# Tuning a minibinder against ribosomal protein uS2

The starting design is a 79-residue minibinder that leans two helices, with help from its strands, against bacterial uS2, a protein of the small ribosomal subunit.

Target sequence: METLFEAGVHFGHPTRKWNPKMEKYIFGQRSKTHIIDLDKTISQLNKAKEYVRKIVSEGGKCMFVGTKFQAQACIKEEAIKSNSMYVSERWLGGMLTNFETIKDRISRLKNLEKTANDPSNSRLTKKERQVISTQIQKLEKFFGGIKDISDYPDVIFVIDIEKENIVVREAKTVGVPVIALVDTNSDPTGIEIPIPGNDDAVRSIKLVTSLISNAVIEGNGIFEKNKIEQEKEQNLKSVQNSNSEKRPNSKESEAKNSKKVDKSD

Starting binder sequence: SIEEEDERENRRNLRAIRKFIRQGSRILSSKDEEAKEVVRTILSEPQRVILMKGGRPIESISVYVEGGKLFVVIEDLSQ

This is the structural model for those sequences.
Amino acid sequence: METLFEAGVHFGHPTRKWNPKMEKYIFGQRSKTHIIDLDKTISQLNKAKEYVRKIVSEGGKCMFVGTKFQAQACIKEEAIKSNSMYVSERWLGGMLTNFETIKDRISRLKNLEKTANDPSNSRLTKKERQVISTQIQKLEKFFGGIKDISDYPDVIFVIDIEKENIVVREAKTVGVPVIALVDTNSDPTGIEIPIPGNDDAVRSIKLVTSLISNAVIEGNGIFEKNKIEQEKEQNLKSVQNSNSEKRPNSKESEAKNSKKVDKSD
Amino acid sequence: SIEEEDERENRRNLRAIRKFIRQGSRILSSKDEEAKEVVRTILSEPQRVILMKGGRPIESISVYVEGGKLFVVIEDLSQ
């Protein structure tokens, strides 16, 4: 007790005491204690944000993955906010390593949606429309977040590398870097940027996921700015080339009555 | 022995919780609003160590944040 007070930490008066009734649940449920290194969490989070921002600023794509109950809503929401891909319901084996099969399933989902939304399709019965709706719902669960996938994502953000071990193995196989919120007990081998934290707490998951999503949004902004600047340069070159072609071209050779003085400098 | 193991583990836990308290206090006093938010979020659930003697818990040390300030609660469990 005295040793802790001698740590020189400034505290306000204790305004909250531990509820004694919770003691039996805490002891019975977790006997091991792992204290988070806050400086490491912050440094790894900053590295992850910079990594993602850089990739996206160059046109790269991010995928958000988290299928545990605590993560599902957050993963979907933050991916949509940042125009990113996501898997929140369930990762199907082969989503990266069997890419052609996945493209076929996405194509089927898109075709079913076309059929269901075409008001001129008078040949469908009520039962047939219900069957199509059910098929769409089933496919949307798994593929809704990757409908626009044309190539591997350039980075994958994962909540809980033990829950999502299939994702990590497939990403390693196809050479896609993984950044992840990891529990302090997890083995971070194979993870490009592990972020130590609480991968079971909704608030922790939401905060980290939102910070990564914001880095994607920043990267998108940089990419768009660079694209606009590149288009301006291309347009300027096109005008310059057009003027150059006119000066040395057939108009001067066609002018029989007077030769243009070639002042072209 | 059990007593020697408990003493080693208690020292390790005390070192870890002291480091955590110092880090948290420093970050919460900084101008880095994002780092402050990370610390407040981590401490929305208390960080806790249990000190042992003879295989029985004798003390708990909990750390949490309230009103942007870091609080330490110490409870005697030996009864």
């Amino acid at each position: 007790m005295e040793t802790l007070f001698e740590a020189g930490v400034h505290f306000g008066h204790p305004t909250r005491k531990w509820n004694p009734k919770m003691e039996k649940y805490i002891f019975g449920q977790r006997s091991k204690t792992h204290i988070i290194d806050l400086d490491k969490t912050i440094s790894q989070l900053n590295k992850a944000k910079e990594y993602v921002r850089k990739i996206v600023s160059e046109g790269g794509k991010c995928m958000f993955v988290g299928t545990k109950f605590q993560a599902q809503a957050c993963i979907k929401e933050e991916a949509i906010k940042s125009n990113s891909m996501y898997v929140s319901e369930r990762w199907l084996g082969g989503m990266l390593t069997n890419f052609e099969t996945i493209k076929d399933r996405i194509s089927r989902l898109k075709n079913l949606e076309k059929t269901a939304n075409d008001p001129s399709n008078s040949r469908l019965t009520k039962k047939e429309r219900q069957v199509i709706s059910t098929q769409i719902q089933k496919l949307e669960k798994f593929f809704g977040g990757i409908k626009d996938i044309s190539d591997y994502p350039d980075v994958i953000f994962v909540i809980d590398i033990e829950k999502e071990n299939i994702v990590v193995r497939e990403a390693k196989t196809v050479g896609v870097p993984v950044i992840a919120l990891v529990d302090t007990n997890s083995d971070p081998t194979g993870i490009e940027i592990p972020i130590p934290g609480n991968d079971d707490a909704v608030r922790s998951i939401k905060l980290v996921t939102s910070l990564i999503s914001n880095a994607v949004i920043e990267g998108n902004g940089i990419f768009e700015k660079n694209k606009i600047e590149q288009e301006k340069e291309q347009n300027l070159k096109s005008v310059q080339n057009s003027n150059s072609e006119k000066r040395p071209n057939s108009k001067e050779s066609e002018a029989k009555n007077s030769k243009k003085v070639d002042k072209s400098d | 022995s059990i007593e020697e193991e408990d003493e080693r583990e208690n020292r390790r836990n005390l070192r870890a919780i002291r480091k955590f308290i110092r880090q948290g206090s420093r970050i919460l006093s900084s101008k880095d609003e994002e780092a402050k938010e990370v610390v407040r979020t981590i401490l929305s659930e208390p960080q806790r160590v249990i000190l042992m003697k003879g295989g029985r818990p004798i003390e708990s040390i909990s750390v949490y944040v309230e009103g942007g300030k870091l609080f330490v609660v110490i409870e005697d469990l030996s009864q």

Every structure and binding outcome here is a computer prediction, and none has been measured.

The binder's first helix lays Ala16, Ile17 and Phe20 against target Ile35, with Phe20 also reaching target Ile36 and Leu38. Beside this hydrophobic patch, binder Lys19, Gln23 and Arg26 engage the target's acidic pair, Asp37 and Asp39. The second helix covers target Ile42, Leu207 and Leu211, and its Glu34 forms a salt bridge with target Lys49. From the strands, binder Val49, Pro57 and Val72 meet target Ile35, Phe27 and Phe11, respectively.

Each round makes substitutions in the incumbent, the best design so far, and is judged against it. Substituted residues always belong to the binder.

## Round 1: Leu77→Glu

Leu77→Glu ranks about level with the starting design, which remains the incumbent. Neither side chain makes a lasting target contact from this loop position. Although the binder shifts its pose, exchanging a hydrophobic group for a charge appears to matter little here.

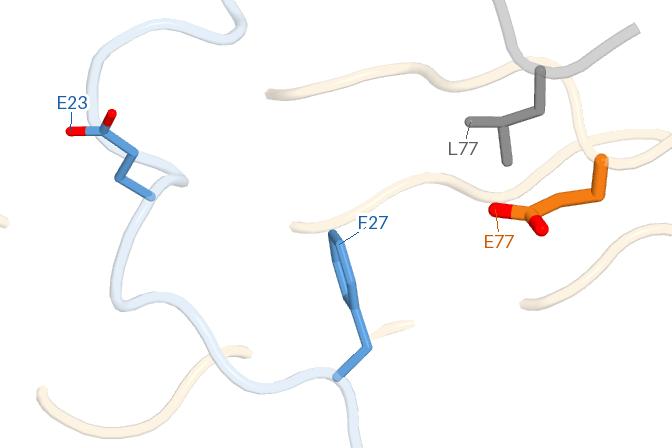
Leu77→Glu is shown with target Glu23 and Phe27, with the old side chain in gray, the new one in orange and target residues in blue. Throughout, dashed lines are the polar contacts of just the one model drawn; the description keeps to bonds found in a majority of the models.

## Round 2: Phe20→Arg + Arg26→Ile + Glu37→Ser

Phe20→Arg + Arg26→Ile + Glu37→Ser gives a far poorer predicted binder and is discarded. In the incumbent, Phe20 rests on target Ile35, Ile36 and Leu38, Arg26 pairs with target Asp39, and Glu37 lies against target Leu207. The variant cannot be placed reliably, so its contacts are unknown. Forcing a charged arginine into a hydrophobic patch is a plausible cause, but the three effects cannot be separated.

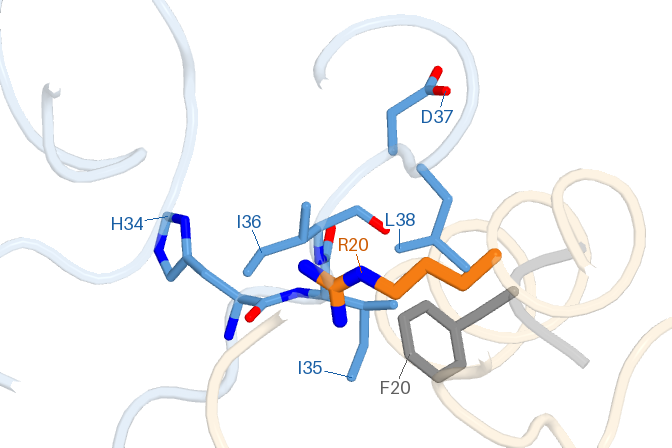
Phe20→Arg is shown with target His34, Ile35, Ile36, Asp37 and Leu38, with the variant laid onto the earlier design's pose.

## Round 3: Ile17→Leu

Ile17→Leu leaves predicted binding essentially unchanged and is not kept. Both isomers rest against target Ile35 from the first helix, suggesting that either shape supplies the hydrophobic surface needed. Elsewhere, binder Tyr64 gains a hydrogen bond to the backbone of target His13, and binder Val73 meets target Gly12. Added contacts do not necessarily raise a design's rank.

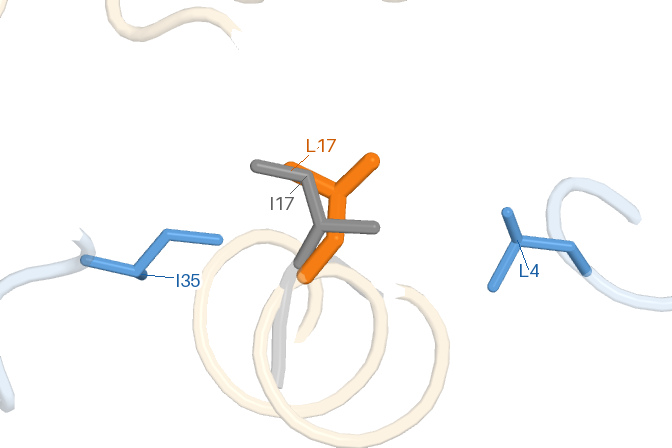
Ile17→Leu is shown with target Leu4 and Ile35.

## Round 4: Arg18→Phe + Ile50→Ala + Glu66→Met

Arg18→Phe + Ile50→Ala + Glu66→Met ranks lower, so the incumbent stays. Binder positions 18, in the first helix, and 66, in the second strand, have no stable target contact before or after. In the first strand, Ile50 grazes target Phe27, whereas alanine does not. The pose shifts, and binder Val72 loses its contact with target Phe11. Shortening a strand side chain may unsettle the sheet, but these contacts do not identify which substitution is responsible.

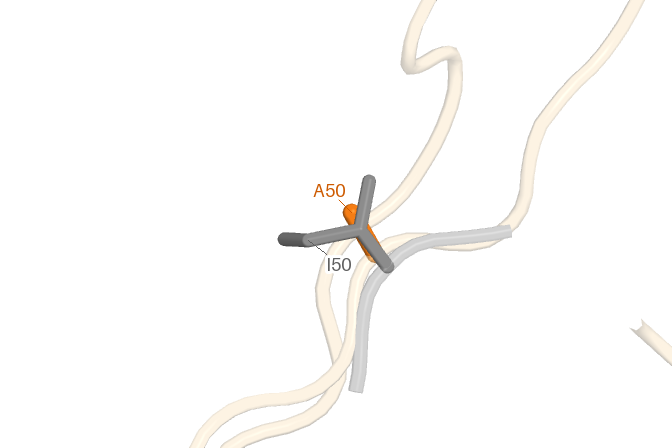
Ile50→Ala is shown with the old binder laid onto the new pose and no target residue near enough to draw.

## Round 5: Arg22→Ile

With Arg22→Ile, the design is neither a better nor a poorer predicted binder, and arginine stays. The pose moves, but neither residue holds a target contact. Although this position is in the first helix, neighbouring side chains on a helix point in different directions, and this one seems to contribute little.

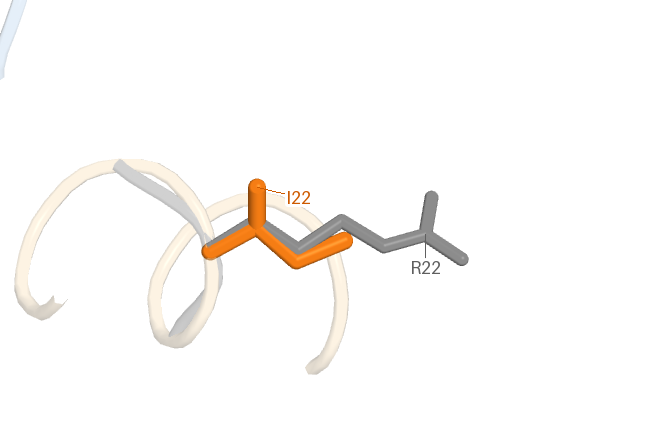
Arg22→Ile is shown with the old binder laid onto the new pose, and no target residue lies within drawing range.

## Round 6: Phe20→Tyr + Glu34→Thr + Leu70→Lys

Phe20→Tyr + Glu34→Thr + Leu70→Lys is predicted to diminish binding sharply and is dropped. No trustworthy pose emerges, leaving only the old contacts to reason from. Tyrosine adds a hydroxyl to a ring that sits among hydrophobic target residues. Threonine removes the charge that pairs with target Lys49 and shortens a side chain lying on target Leu211. Lysine puts a charge where the third strand brushes target His10 and Phe11. Any of these could contribute.

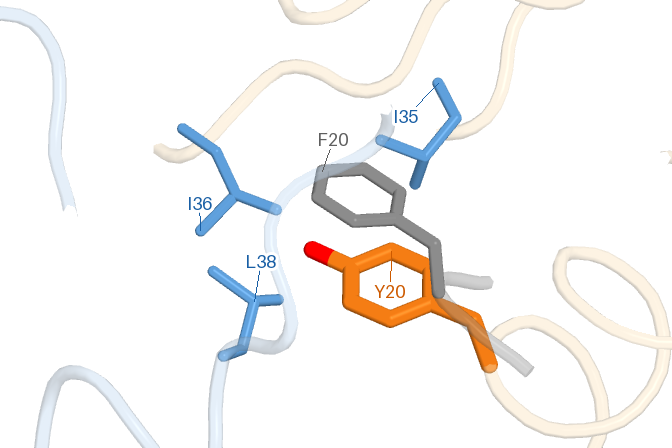
Phe20→Tyr is shown with target Ile35, Ile36 and Leu38, with the variant superimposed on the earlier design's pose.

## Round 7: Arg26→Asn

Arg26→Asn ranks much the same as the incumbent and does not replace it. The salt bridge to target Asp39 disappears, and asparagine finds no steady partner. Meanwhile, binder Asp6 pairs with target Arg30, and binder Val38 takes over from binder Ile27 against target Ile42. Either the original bridge is worth little, as is common for solvent-exposed ion pairs, or the new contacts offset its loss.

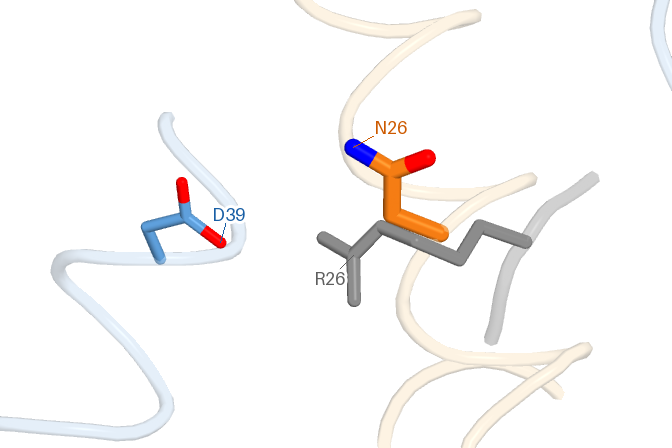
Arg26→Asn is shown with target Asp39.

## Round 8: Arg18→Gln + Glu37→Pro + Val38→Phe

Arg18→Gln + Glu37→Pro + Val38→Phe makes a poorer predicted binder and is set aside. In the incumbent, Arg18 has no steady partner, while Glu37 and Val38 both lean on target Leu207. The variant's placement is uncertain. Proline lacks the backbone hydrogen that a helix uses for bonding and may distort the second helix, while phenylalanine may be too bulky for its site. Neither explanation is tested alone.

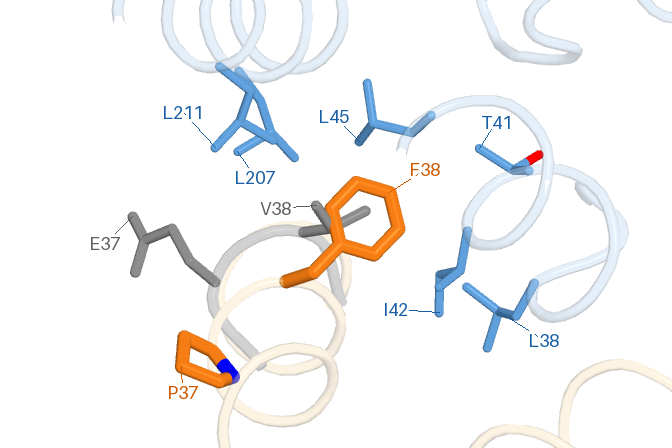
Val38→Phe and Glu37→Pro are shown with target Leu38, Thr41, Ile42, Leu45, Leu207 and Leu211.

## Round 9: Gln23→Arg + Arg48→His + Leu70→Ile

Gln23→Arg + Arg48→His + Leu70→Ile ranks far lower, and the starting design remains the incumbent. Binder Gln23 hydrogen-bonds to target Asp37, Asp39 and the backbone of Leu38, whereas binder Arg48 and Leu70 only skim the target from the strands. That makes the glutamine the leading suspect, though the variant has no dependable pose and the substitution is not isolated. Arginine complements the aspartates in charge, but it is longer and cannot reproduce an amide's pairing of donor and acceptor.

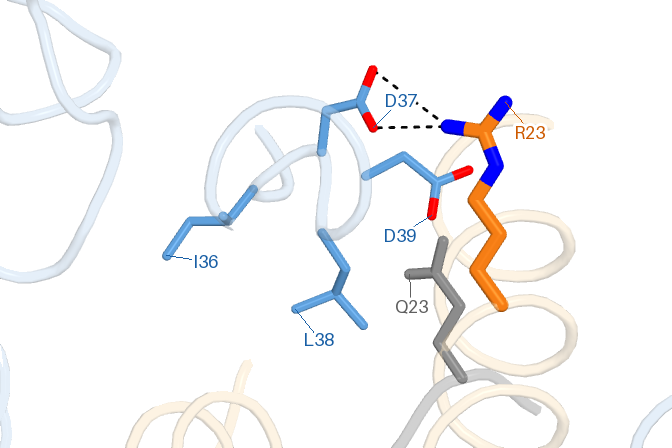
Gln23→Arg is shown with target Ile36, Asp37, Leu38 and Asp39.

## Round 10: Ala16→Glu

Ala16→Glu is predicted to boost binding, and this variant becomes the incumbent. Alanine simply rests against target Ile35. Glutamate keeps that contact and adds hydrogen bonds to target His34 and the backbone of Ile35. Its methylene groups can cover hydrophobic surface while its carboxylate reaches polar groups on the target loop, which probably explains the gain. Nearby, binder Asp6 pairs with target Arg30, and binder Arg12 bonds to the backbone of target Thr33.

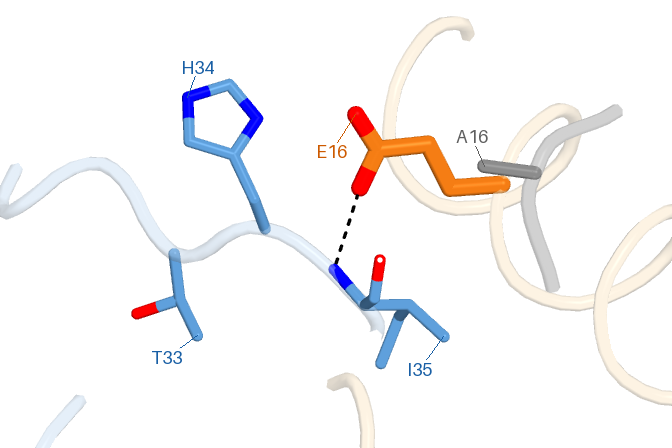
Ala16→Glu is shown with target Thr33, His34 and Ile35.

## Round 11: Glu34→Pro

Glu34→Pro yields a much poorer predicted binder than the new incumbent and is rejected. Glutamate pairs with target Lys49 and lies against target Leu211, and proline does neither. Binder Glu37 also loses target Leu207. New contacts from binder Val38 to target Ile42 and Leu45, and from binder Met52 to target Arg30, do not compensate. The cost belongs to this one substitution, but it could reflect lost interactions, a disturbed second helix, or both.

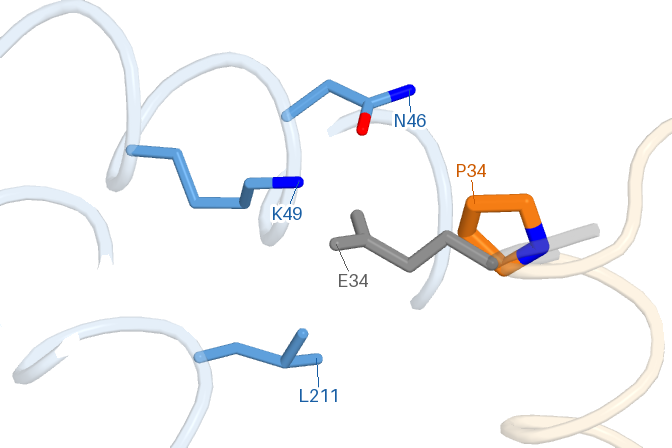
Glu34→Pro is shown with target Asn46, Lys49 and Leu211.

## Round 12: Arg18→Leu

Arg18→Leu makes no appreciable difference to the ranking and is not carried forward. In this incumbent, Arg18 lies against target Leu4, which the shorter leucine only grazes. Binder Ile50 gains contact with target Ile26, while binder Arg12 loses its bond to the backbone of target Thr33. These look like minor trades at the rim of the interface.

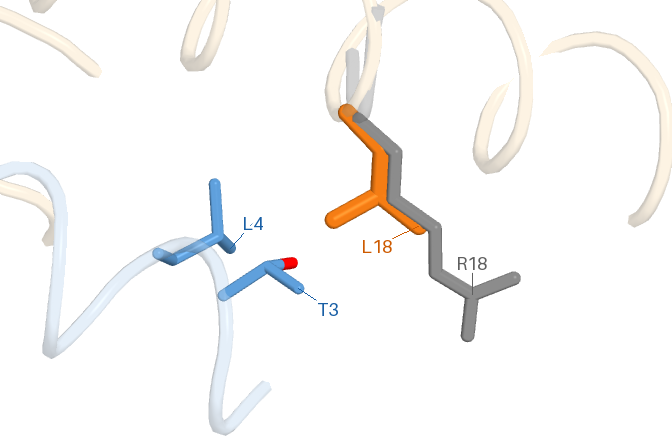
Arg18→Leu is shown with target Thr3 and Leu4.

## Round 13: Val38→Ile + Glu59→Lys + Ile74→Thr

Val38→Ile + Glu59→Lys + Ile74→Thr ranks higher, and all three join Glu16 in the incumbent. Where valine meets only target Leu207, isoleucine reaches target Ile42, Leu45, Leu207 and Leu211, although binder Ala35 loses target Ile42. Binder position 59, in the second strand, stays out of contact. Position 74, in the third, trades a faint touch on target Phe11 for one on target Met1. Fuller packing between the target's helices is the likeliest source of the gain, but isoleucine is not tested alone.

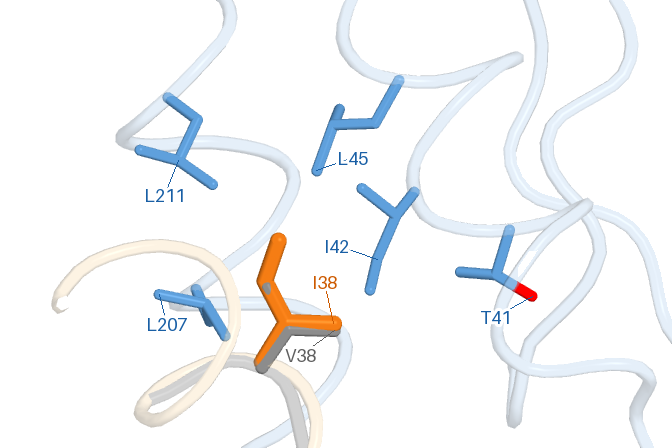
Val38→Ile is shown with target Thr41, Ile42, Leu45, Leu207 and Leu211.

## Round 14: Phe20→Leu

Phe20→Leu produces a better predicted binder and is kept. Leucine holds on to target Ile35 and Leu38 but gives up target Ile36. Binder Ile42 now packs against that residue, and binder Gln47 hydrogen-bonds to its backbone. Binder Met52 also meets target Arg30, while binder Ile27 loses target Ile42. A smaller side chain may let neighbouring residues settle closer, while remaining fully nonpolar, unlike the arginine and tyrosine tried here in combinations.

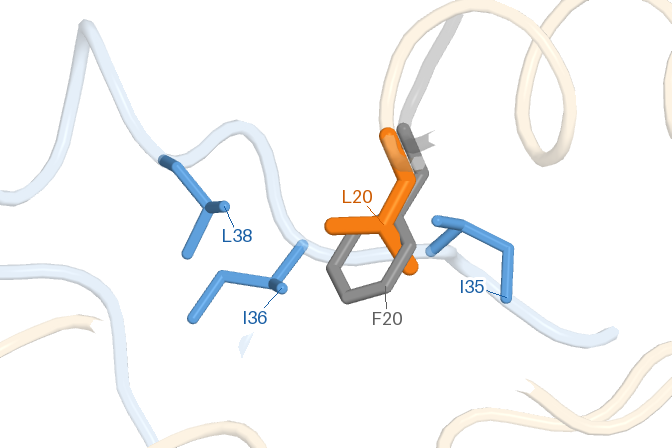
Phe20→Leu is shown with target Ile35, Ile36 and Leu38.

## The resulting design and what the target wants

The best design overall carries Ala16→Glu + Phe20→Leu + Val38→Ile + Glu59→Lys + Ile74→Thr. It ranks far higher than the start, and its interface is predicted with confidence.

Final binder sequence: SIEEEDERENRRNLREIRKLIRQGSRILSSKDEEAKEIVRTILSEPQRVILMKGGRPIKSISVYVEGGKLFVVTEDLSQ

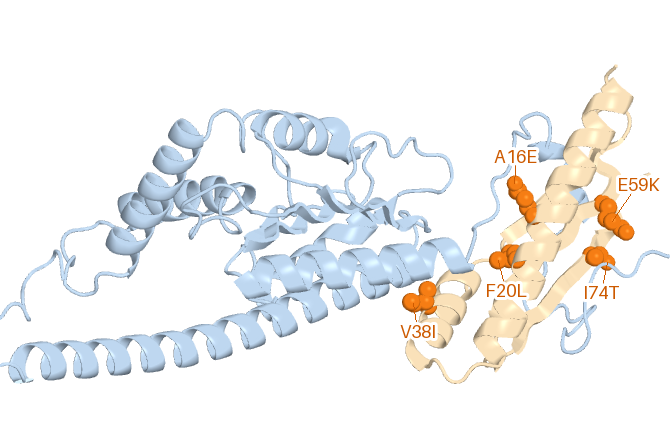
The whole final complex is shown with the target in pale blue, the binder in pale orange and side chains that differ from the start as orange spheres.

The predictions favor a first helix that covers target Ile35 and Leu38 while satisfying the polar groups around them. That means glutamate at binder position 16 to reach the target backbone, isoleucine or leucine at 17, and leucine in preference to phenylalanine at 20. Binder Lys19 and Gln23 keep their bonds to the target's acidic patch, though neither is tested alone.

On the second helix, they favor glutamate at 34, facing target Lys49, and apparently a medium-sized aliphatic residue at 38, among target Ile42, Leu45, Leu207 and Leu211. Binder Val39, Thr41 and Ile42 extend the packing. The modelled third strand adds backbone hydrogen bonds from binder Leu70 and Val72 to the target loop at His10 and Gly12.

Binder positions 18, 22, 26 and 77 tolerate the single substitutions tried, without predicted benefit. The clearest thing to avoid is proline at 34. Combined substitutions also warn, less certainly, against arginine or tyrosine at 20, arginine at 23, proline at 37 and phenylalanine at 38. Overall, the predictions favor intact helices carrying snug aliphatic side chains, bordered by polar groups that reach the target's backbone.